# Shaping a minibinder against HybE

The target is HybE, a [NiFe]-hydrogenase assembly chaperone from Burkholderiales, or possibly one domain of it.

Target sequence: MKPLLEPRVQALVAYFERVQAERMQGIPLLNAALRVEAIGFEWSTTEGDDPVAEGVLITPWFMSLVRLPALALPHHGRVGRSFVRDFGSERFDFIGAHDPAIGYHETCALFSPMGEFATQALARETARQGLALTRPAPQGTPPPVPSRRAFFLGGRA

Starting binder: MSKEEKLEKLSKAYEEFAKALEKLKRELASGNISPEELKKLKKELKRAYKNLKKAFEEYFEDPPMHFSTDNPYLQ

This is the structural model for those sequences.
């Protein structure tokens, strides 16, 4: 049985809201039009892995794909290291991160910084479009094979 | 380097990155950019991104996010 998704995602959001409040004051790249928001998280299981939540995190200073294990796990020396991971039907380079409140998690930066997003709604639409490209299309449609730039620069993303 | 000096360096690096990105986006939207100018603008943006990443990592020491090793705007 998988843990409840919503509490796990809310812990992630709360963590980055604390980072914003405690560490990002006065930082020039922070986009005041935006707020921390989790987009489209859902459980995904790859062969041989424990349950991992996958989604997009929007913050005032970055937008990232996030792989968030169901449990707050130890980092085992993975912080700052890069790993190729499946994310939906696609593969990206993720970087390991850790905080005691949420445990080990992995991120792939899509935008950093966030100055091109004038509103939360624009950031949200970009996140949704990017997620749609990583998730299986309706039966009978092969998934695209995107680059990260193609994802986010204006074609099918 | 003091925390204040690191913040000033970060602010300058962000301004240069924002300028480089805006210039590339404007020239792409024009539809008239030569391959040579596009290569030049991409090189300028890549350097500005690298400088921003470095300044961010120097300011925080334990940064509250990790920049991509590749510039997501140039892939």
């Amino acid at each position: 049985m998988k843990p409840l998704l919503e509490p796990r995602v809310q812990a992630l959001v709360a963590y980055f809201e604390r980072v914003q409040a405690e560490r990002m004051q006065g930082i020039p790249l922070l986009n005041a039009a935006l707020r921390v928001e989790a987009i489209g998280f859902e459980w995904s299981t790859t062969e041989g892995d424990d349950p991992v939540a996958e989604g997009v995190l929007i913050t005032p200073w970055f937008m990232s794909l996030v792989r968030l294990p169901a449990l707050a796990l130890p980092h085992h020396g993975r912080v700052g290291r890069s790993f190729v991971r499946d994310f939906g039907s696609e593969r990206f380079d993720f970087i390991g991160a850790h905080d005691p409140a949420i445990g080990y998690h992995e991120t792939c930066a899509l935008f950093s910084p966030m100055g091109e997003f004038a509103t939360q709604a624009l950031a949200r639409e970009t996140a949704r479009q990017g997620l749609a490209l990583t998730r299986p299309a309706p039966q009978g449609t092969p998934p695209p094979v995107p680059s990260r730039r193609a994802f986010f620069l204006g074609g099918r993303a | 380097m003091s925390k204040e000096e690191k913040l000033e360096k970060l602010s300058k690096a962000y301004e240069e990155f924002a300028k480089a990105l805006e210039k590339l986006k404007r020239e792409l939207a024009s539809g008239n950019i030569s391959p040579e100018e596009l290569k030049k603008l991409k090189k300028e943006l890549k350097r500005a991104y690298k400088n921003l990443k470095k300044a961010f990592e120097e300011y925080f020491e334990d940064p509250p996010m990790h920049f991509s090793t590749d510039n997501p705007y140039l892939q």

The 75-residue binder has two helices and a looping tail. Its helices rest on target loop residues Ile27, Pro28, Leu29 and Pro113. The tail passes target Arg23, Trp61 and Phe62, then reaches the stretch from Leu110 to Glu116.

Every structure and outcome here is a model's computed view of the interface, and none is measured in a lab. Each variant is built on the best design so far and compared with it.

## The first helix and the tip of the tail

What do Ser11Lys, Lys40Arg and Tyr73Gly do together? Binder Ser11 touches target Pro28, and Lys40 has no stable partner. Tyr73 lies against target Phe111 and hydrogen-bonds to Glu116 and the Pro113 backbone.

Prediction: The variant is predicted to bind worse. Lys11 still meets target Pro28, but Gly73 only grazes Phe111. The missing hydrogen bonds are a likely cost.

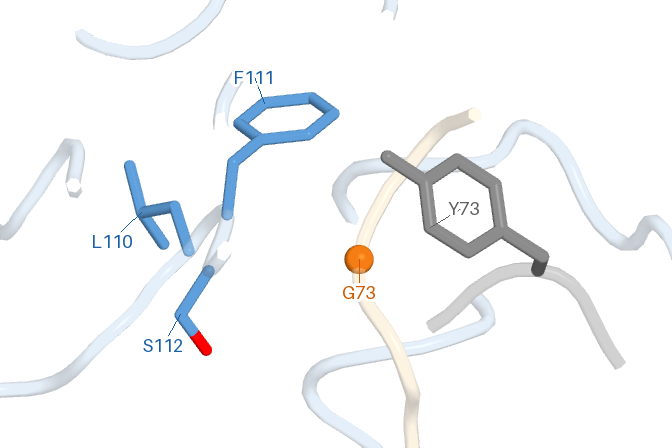
Tyr73Gly near target Leu110, Phe111 and Ser112, with the old binder overlaid on the new pose (old side chain gray, new orange, target blue). Here and below, any dashes link polar atoms that lie close in one sampled model; the text goes by what most predictions agree on, which may be fewer bonds.

What about Ser11Asp, Lys39Glu and Asn71Asp? Of these binder residues, only Ser11 has a steady contact, with target Pro28.

Prediction: Predicted affinity is lower. Asp11 keeps that contact, while binder Pro72 leaves target Leu110. The added negative charge may be unfavorable, but the contacts give no clear cause.

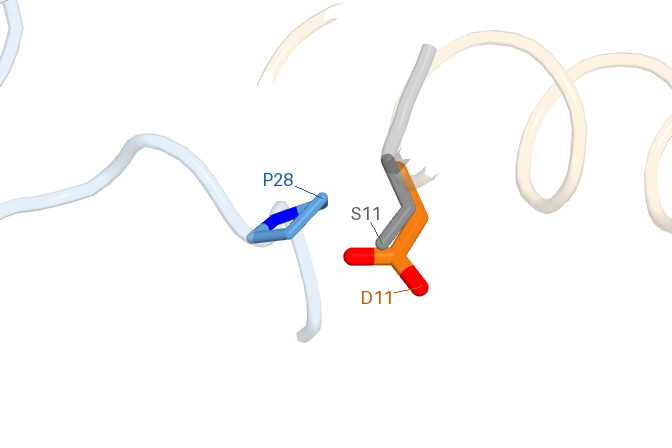
Ser11Asp beside target Pro28.

How does Tyr73Gln fare alone? The binder's tyrosine touches target Phe111 and bonds to Pro113 and Glu116.

Prediction: It is predicted to strengthen binding and is carried forward. Gln73 keeps the contact with target Phe111 and the bond to Glu116, while binder Pro72 gains target Phe152. A slimmer, flexible amide probably fits this polar spot more easily than a ring.

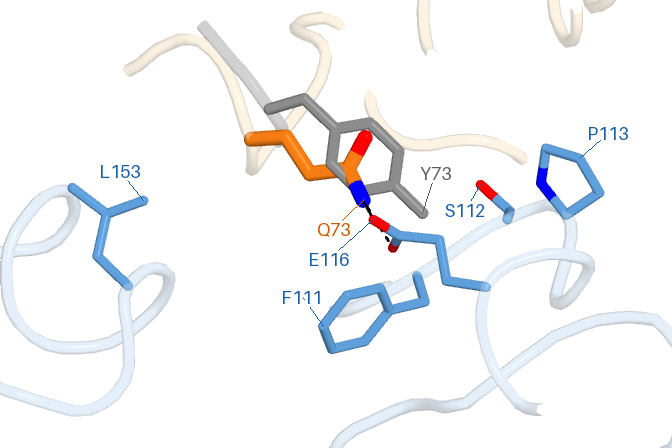
Tyr73Gln among target Phe111, Ser112, Pro113 and Glu116.

What follows from Tyr14Phe, Asp62Asn and Gln75Ser? Binder Tyr14 covers target Pro28, Leu29 and Pro113. Asp62 and Gln75 make backbone hydrogen bonds with target Arg23 and Arg149, respectively.

Prediction: This is a large predicted loss. Phe14 and Asn62 keep their contacts, but Ser75 loses its bond and binder Pro72 leaves target Phe152. A looser tail may contribute, though these changes seem small for such a drop.

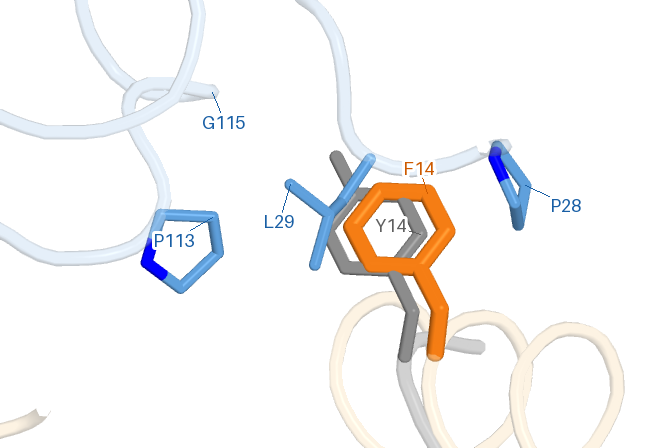
Tyr14Phe against target Pro28, Leu29 and Pro113.

## The middle of the tail

What happens with Phe67Tyr, Ser68Tyr and Pro72Phe? Binder Phe67 touches target Ser112, Ser68 brushes Ile95 and Ala109, and Pro72 meets Leu110 and Phe152.

Prediction: The variant scores below the best design so far. The pose shifts, Tyr67 moves to target Phe16, and Tyr68 and Phe72 find no stable partners. Binder Met65 leaves target Trp61 and Phe62. The added bulk may not fit along this path.

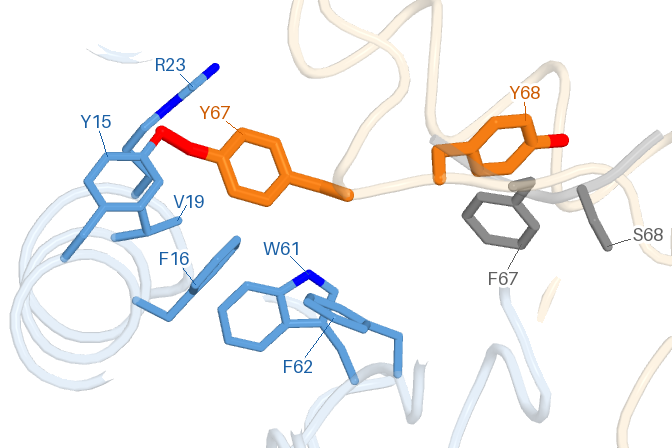
Phe67Tyr and Ser68Tyr with target Phe16, Trp61 and Phe62, the old binder overlaid on the new pose.

How does the tail respond to His66Lys, Asp70Asn and Pro72Leu? Binder His66 rests on target Ile95 and Pro72 on Leu110 and Phe152, while Asp70 has no steady contact.

Prediction: The trio is a predicted gain, and all three are kept. Lys66 stays on target Ile95. Asn70 meets target Phe92 and Cys108 and bonds to the Asp93 backbone. Leu72 packs against target Leu110 and Phe111 and forms a backbone-to-backbone hydrogen bond with Leu110. Binder Thr69 and Asn71 gain bonds to target Asp93 and Ser112, respectively.

Replacing proline frees a backbone NH, and replacing aspartate removes a negative charge near target Asp93. Either could help the tail settle.

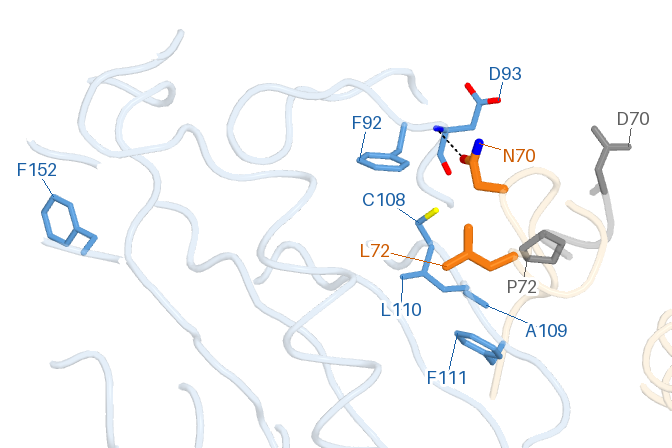
Pro72Leu and Asp70Asn along target Phe92, Asp93, Cys108, Leu110 and Phe111.

What do Lys66Leu, Thr69Lys and Gln73Tyr bring? Binder Lys66 touches target Ile95, and Thr69 bonds to Asp93. Gln73 now bonds to target Glu116 and the Ser112 and Pro113 backbone.

Prediction: Predicted affinity is much lower. Leu66 stays on target Ile95 and Lys69 forms a salt bridge with Asp93, but Tyr73 loses the backbone bonds. Binder Lys25 also loses a salt bridge to target Glu116. The returning ring may disturb this polar network.

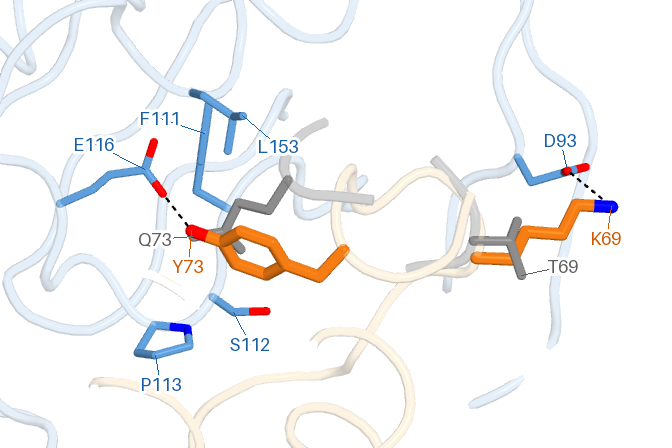
Gln73Tyr and Thr69Lys with target Asp93, Ser112, Pro113 and Glu116.

Does Lys40Arg matter by itself? This residue in the binder's second helix has no lasting target contact.

Prediction: Predicted binding is about the same, so Lys40 stays. Arginine preserves the charge and finds no partner either.

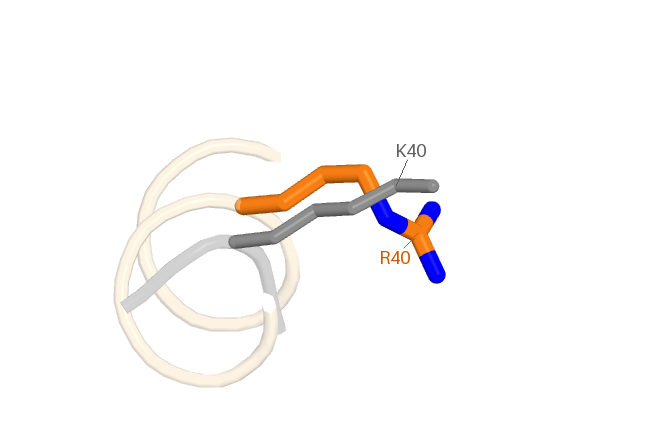
Lys40Arg, with no target residue close enough to draw.

What is the effect of Leu10Val, Met65Ile and Asn70Arg? Binder Leu10 touches target Pro28, and Met65 spans Trp61, Phe62 and Ser112. Asn70 sits against target Phe92 and Cys108, bonded to the Asp93 backbone.

Prediction: The set is predicted to weaken binding greatly. Val10 only skims target Pro28, and Ile65 retains just Phe62. Arg70 forms a salt bridge with target Asp93, but hydrogen bonds from binder Pro64, Thr69 and Asn71 disappear. The new charge pair apparently cannot offset the poorer fit.

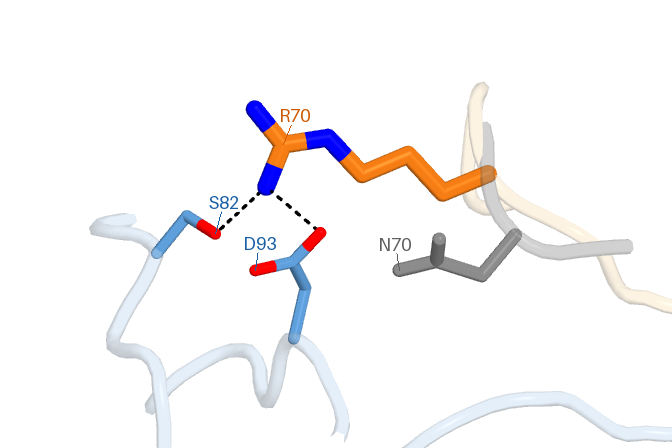
Asn70Arg near target Ser82 and Asp93, with the old binder overlaid on the new pose.

What comes of Ser11Ala, Lys66Ser and Gln73Met? Binder Ser11 touches target Pro28, Lys66 touches Ile95, and Gln73 bonds to Ser112, Pro113 and Glu116.

Prediction: The variant is predicted to bind far worse. Ala11 and Ser66 keep their partners, but Met73 makes only glancing contacts, and binder Leu72 loses its bond to target Leu110. Methionine resembles glutamine in size but lacks the amide, suggesting that hydrogen bonding matters here.

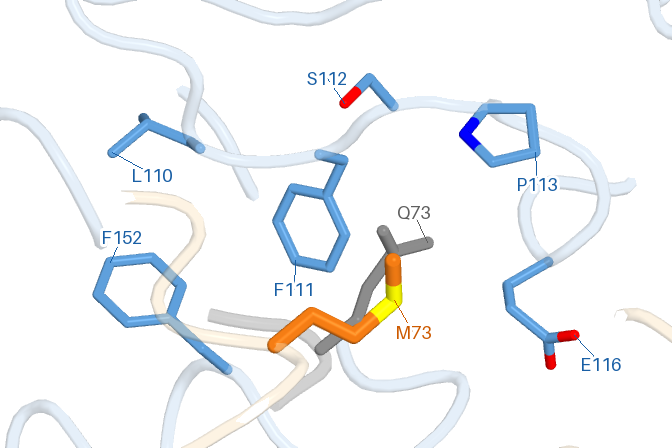
Gln73Met near target Phe111, Ser112, Pro113 and Glu116.

## The helices and the base of the tail

How do Ser11Asn, Leu21His, Phe60Val and Met65Phe fare? Binder Ser11 meets target Pro28, and Leu21 grazes Glu116. Phe60 covers target Arg23, Met24 and Ile27, while Met65 spans Trp61, Phe62 and Ser112.

Prediction: They bring a large predicted loss. Asn11, His21 and Phe65 keep similar contacts, but Val60 scarcely reaches the target, and binder Tyr14 leaves target Pro28. Valine is probably too small to replace the ring at 60.

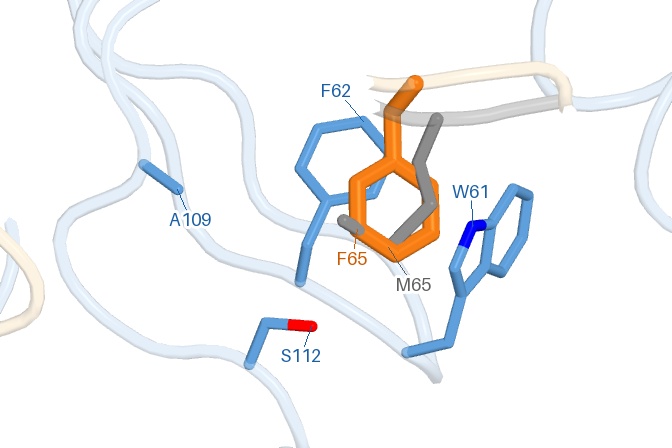
Met65Phe against target Trp61, Phe62 and Ser112.

Does reversing a charge with Glu4Lys change anything? Binder Glu4, early in the first helix, has no steady partner.

Prediction: Predicted affinity is essentially unchanged, and Glu4 stays. Lys4 also stays clear of the target, which likely explains the indifference.

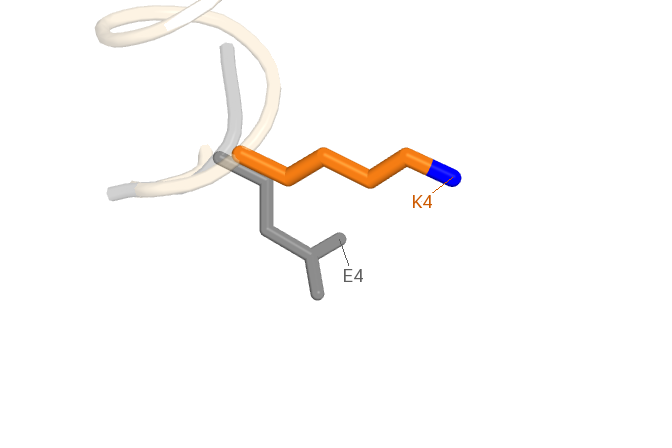
Glu4Lys, with no target residue near enough to show.

## The tail's last residues and the helix faces

What happens with Asn71Asp, Leu72Pro and Gln73Tyr? Binder Asn71 bonds to target Ser112, Leu72 pairs with the Leu110 backbone, and Gln73 bonds to Ser112, Pro113 and Glu116.

Prediction: The variant scores below the best design so far. Asp71 and Tyr73 have no stable contacts, and Pro72 moves to target Phe152 and Leu153. Proline cannot donate a backbone hydrogen bond, which may help explain why the tail comes loose.

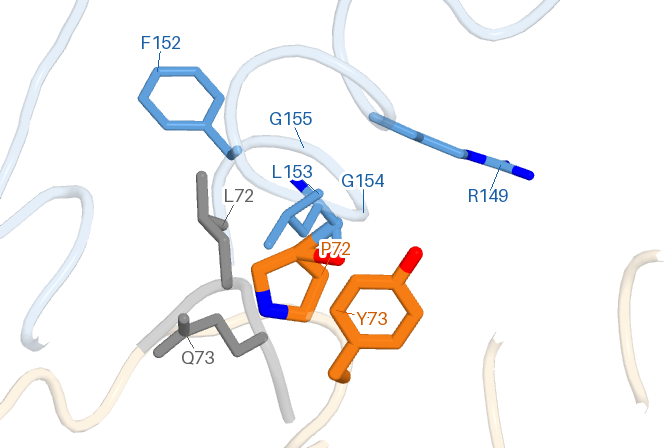
Leu72Pro and Gln73Tyr near target Phe152 and Leu153, with the old binder overlaid on the new pose.

What about Leu52His, Phe60Glu, Lys66Val and Leu72Met? Binder Leu52 rests on target Pro113, Phe60 on Arg23, Met24 and Ile27, Lys66 on Ile95, and Leu72 on Leu110 and Phe111.

Prediction: Binding is predicted to be much weaker, and no reliable pose emerges. New contacts cannot be read, though polar groups at 52 and 60 plausibly disrupt hydrophobic packing.

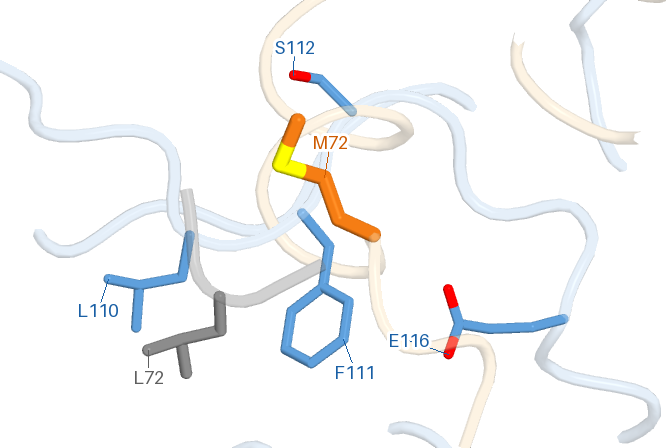
Leu72Met near target Leu110 and Phe111, with the variant overlaid on the earlier design's pose.

What do Lys12Arg, Lys66Arg, Thr69Glu and Leu72Val do? Binder Lys12 has no steady partner. Lys66 touches target Ile95, Thr69 bonds to Asp93, and Leu72 lies on Leu110 and Phe111.

Prediction: Predicted affinity is higher, and all four are carried forward. Val72 keeps the packing and backbone bond and adds target Phe151 and Phe152. Arg66 adds target Gly80. Arg12 and Glu69 have no stable contacts, so the bond from 69 appears dispensable. Compact, strand-favoring valine may nestle better among the rings, though its share is not isolated.

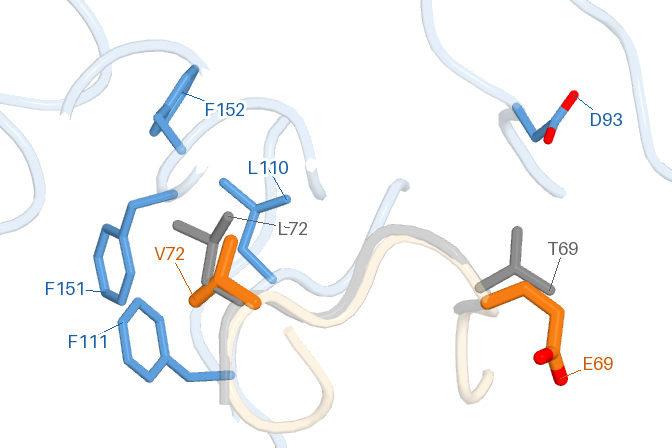
Leu72Val and Thr69Glu with target Asp93, Leu110, Phe111, Phe151 and Phe152.

How does Leu7Lys fare? Binder Leu7 lightly brushes target Gly26, Ile27 and Pro28.

Prediction: It scores about level with the best design so far and is not kept. Lys7 packs against target Pro28 and bonds to the Gly26 backbone. A bond at the interface's edge may simply replace one to water.

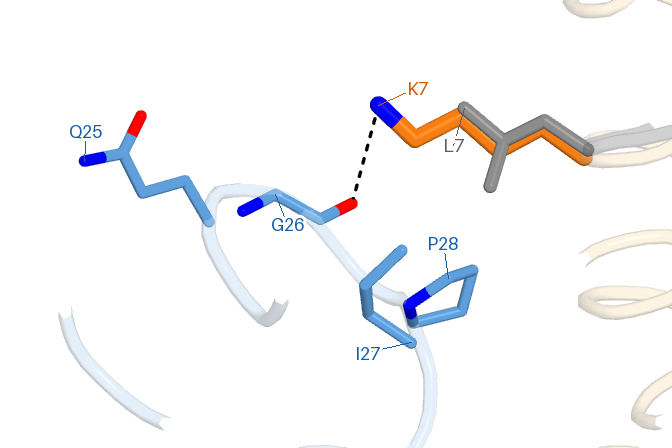
Leu7Lys beside target Gly26, Ile27 and Pro28.

What follows from Leu52Ile, Phe60Met and Val72Leu? Binder Leu52 touches target Pro113, and Phe60 covers Arg23, Met24 and Ile27. Val72 bonds to target Leu110 amid Phe111, Phe151 and Phe152.

Prediction: The variant is predicted to bind much worse. Ile52 stays on target Pro113, but Met60 retains only Arg23. Leu72 loses the backbone bond and the aromatic contacts. Since leucine made that bond in an earlier design, the other mutations may share the blame.

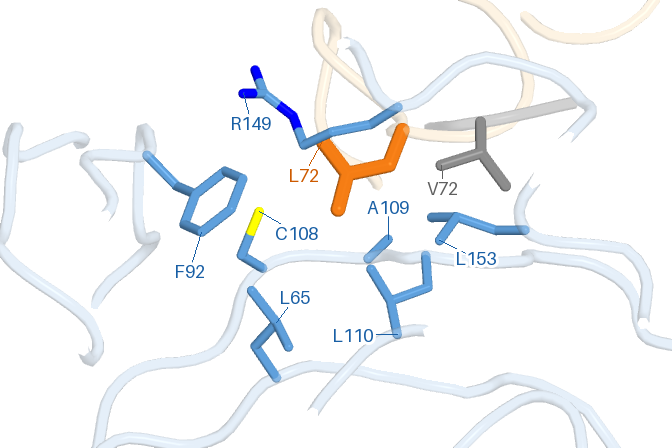
Val72Leu near target Leu110, Arg149 and Leu153.

What is the effect of Leu21Trp, Phe56Leu, Met65Glu and Asn71Gln? Binder Leu21 grazes target Glu116, Phe56 touches Leu29, Met65 spans Trp61, Phe62 and Ser112, and Asn71 bonds to Ser112.

Prediction: This is a large predicted loss, with no dependable pose. Placing a charge against target Trp61 and Phe62 is one possible cause.

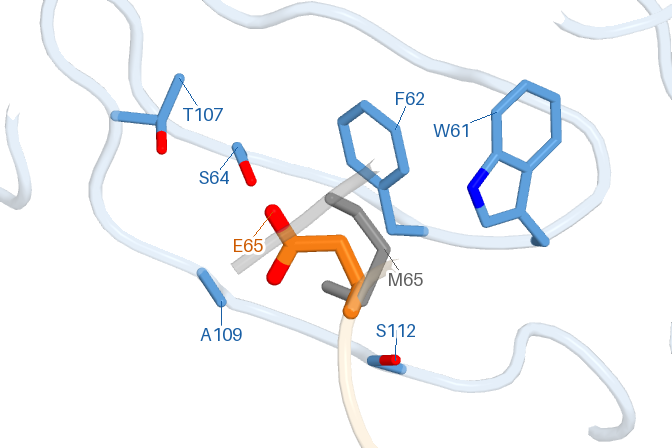
Met65Glu near target Trp61, Phe62 and Ser112.

## The whole interface

The best design overall carries Lys12Arg, His66Arg, Thr69Glu, Asp70Asn, Pro72Val and Tyr73Gln. It is predicted to bind far better than the start, with a confidently modelled interface.

Final binder: MSKEEKLEKLSRAYEEFAKALEKLKRELASGNISPEELKKLKKELKRAYKNLKKAFEEYFEDPPMRFSENNVQLQ

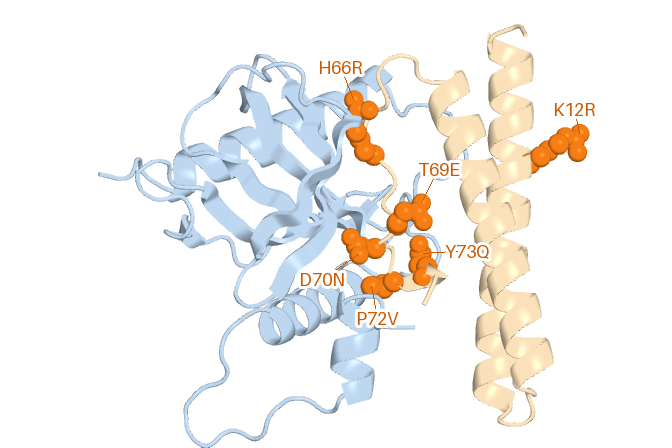
The final complex, with the target pale blue, the binder pale orange and side chains that differ from the start as orange spheres.

The predictions favor a hydrophobic helix face, with binder Leu10, Tyr14, Phe17, Leu52, Phe56 and Tyr59 covering target Ile27, Pro28, Leu29 and Pro113. At the base of the tail, they favor phenylalanine at 60 over target Met24 and Ile27, and methionine at 65 against Trp61 and Phe62.

Farther along, they favor a long, positive side chain at binder 66 beside target Ile95. Neutral asparagines at 70 and 71 bond to the target's Asp93 backbone and Ser112. Position 72 suits a compact hydrophobic residue whose backbone can pair with target Leu110, and 73 suits glutamine, bonding to Ser112, Pro113 and Glu116. Only that glutamine shows a predicted gain on its own, so the other preferences are less certain.

The predictions argue against shrinking the ring at binder 60, putting charges on hydrophobic patches, using proline or phenylalanine at 72, and trading Gln73 for tyrosine or methionine. They also give little reason to pursue a salt bridge to target Asp93 at the expense of the tail's fit.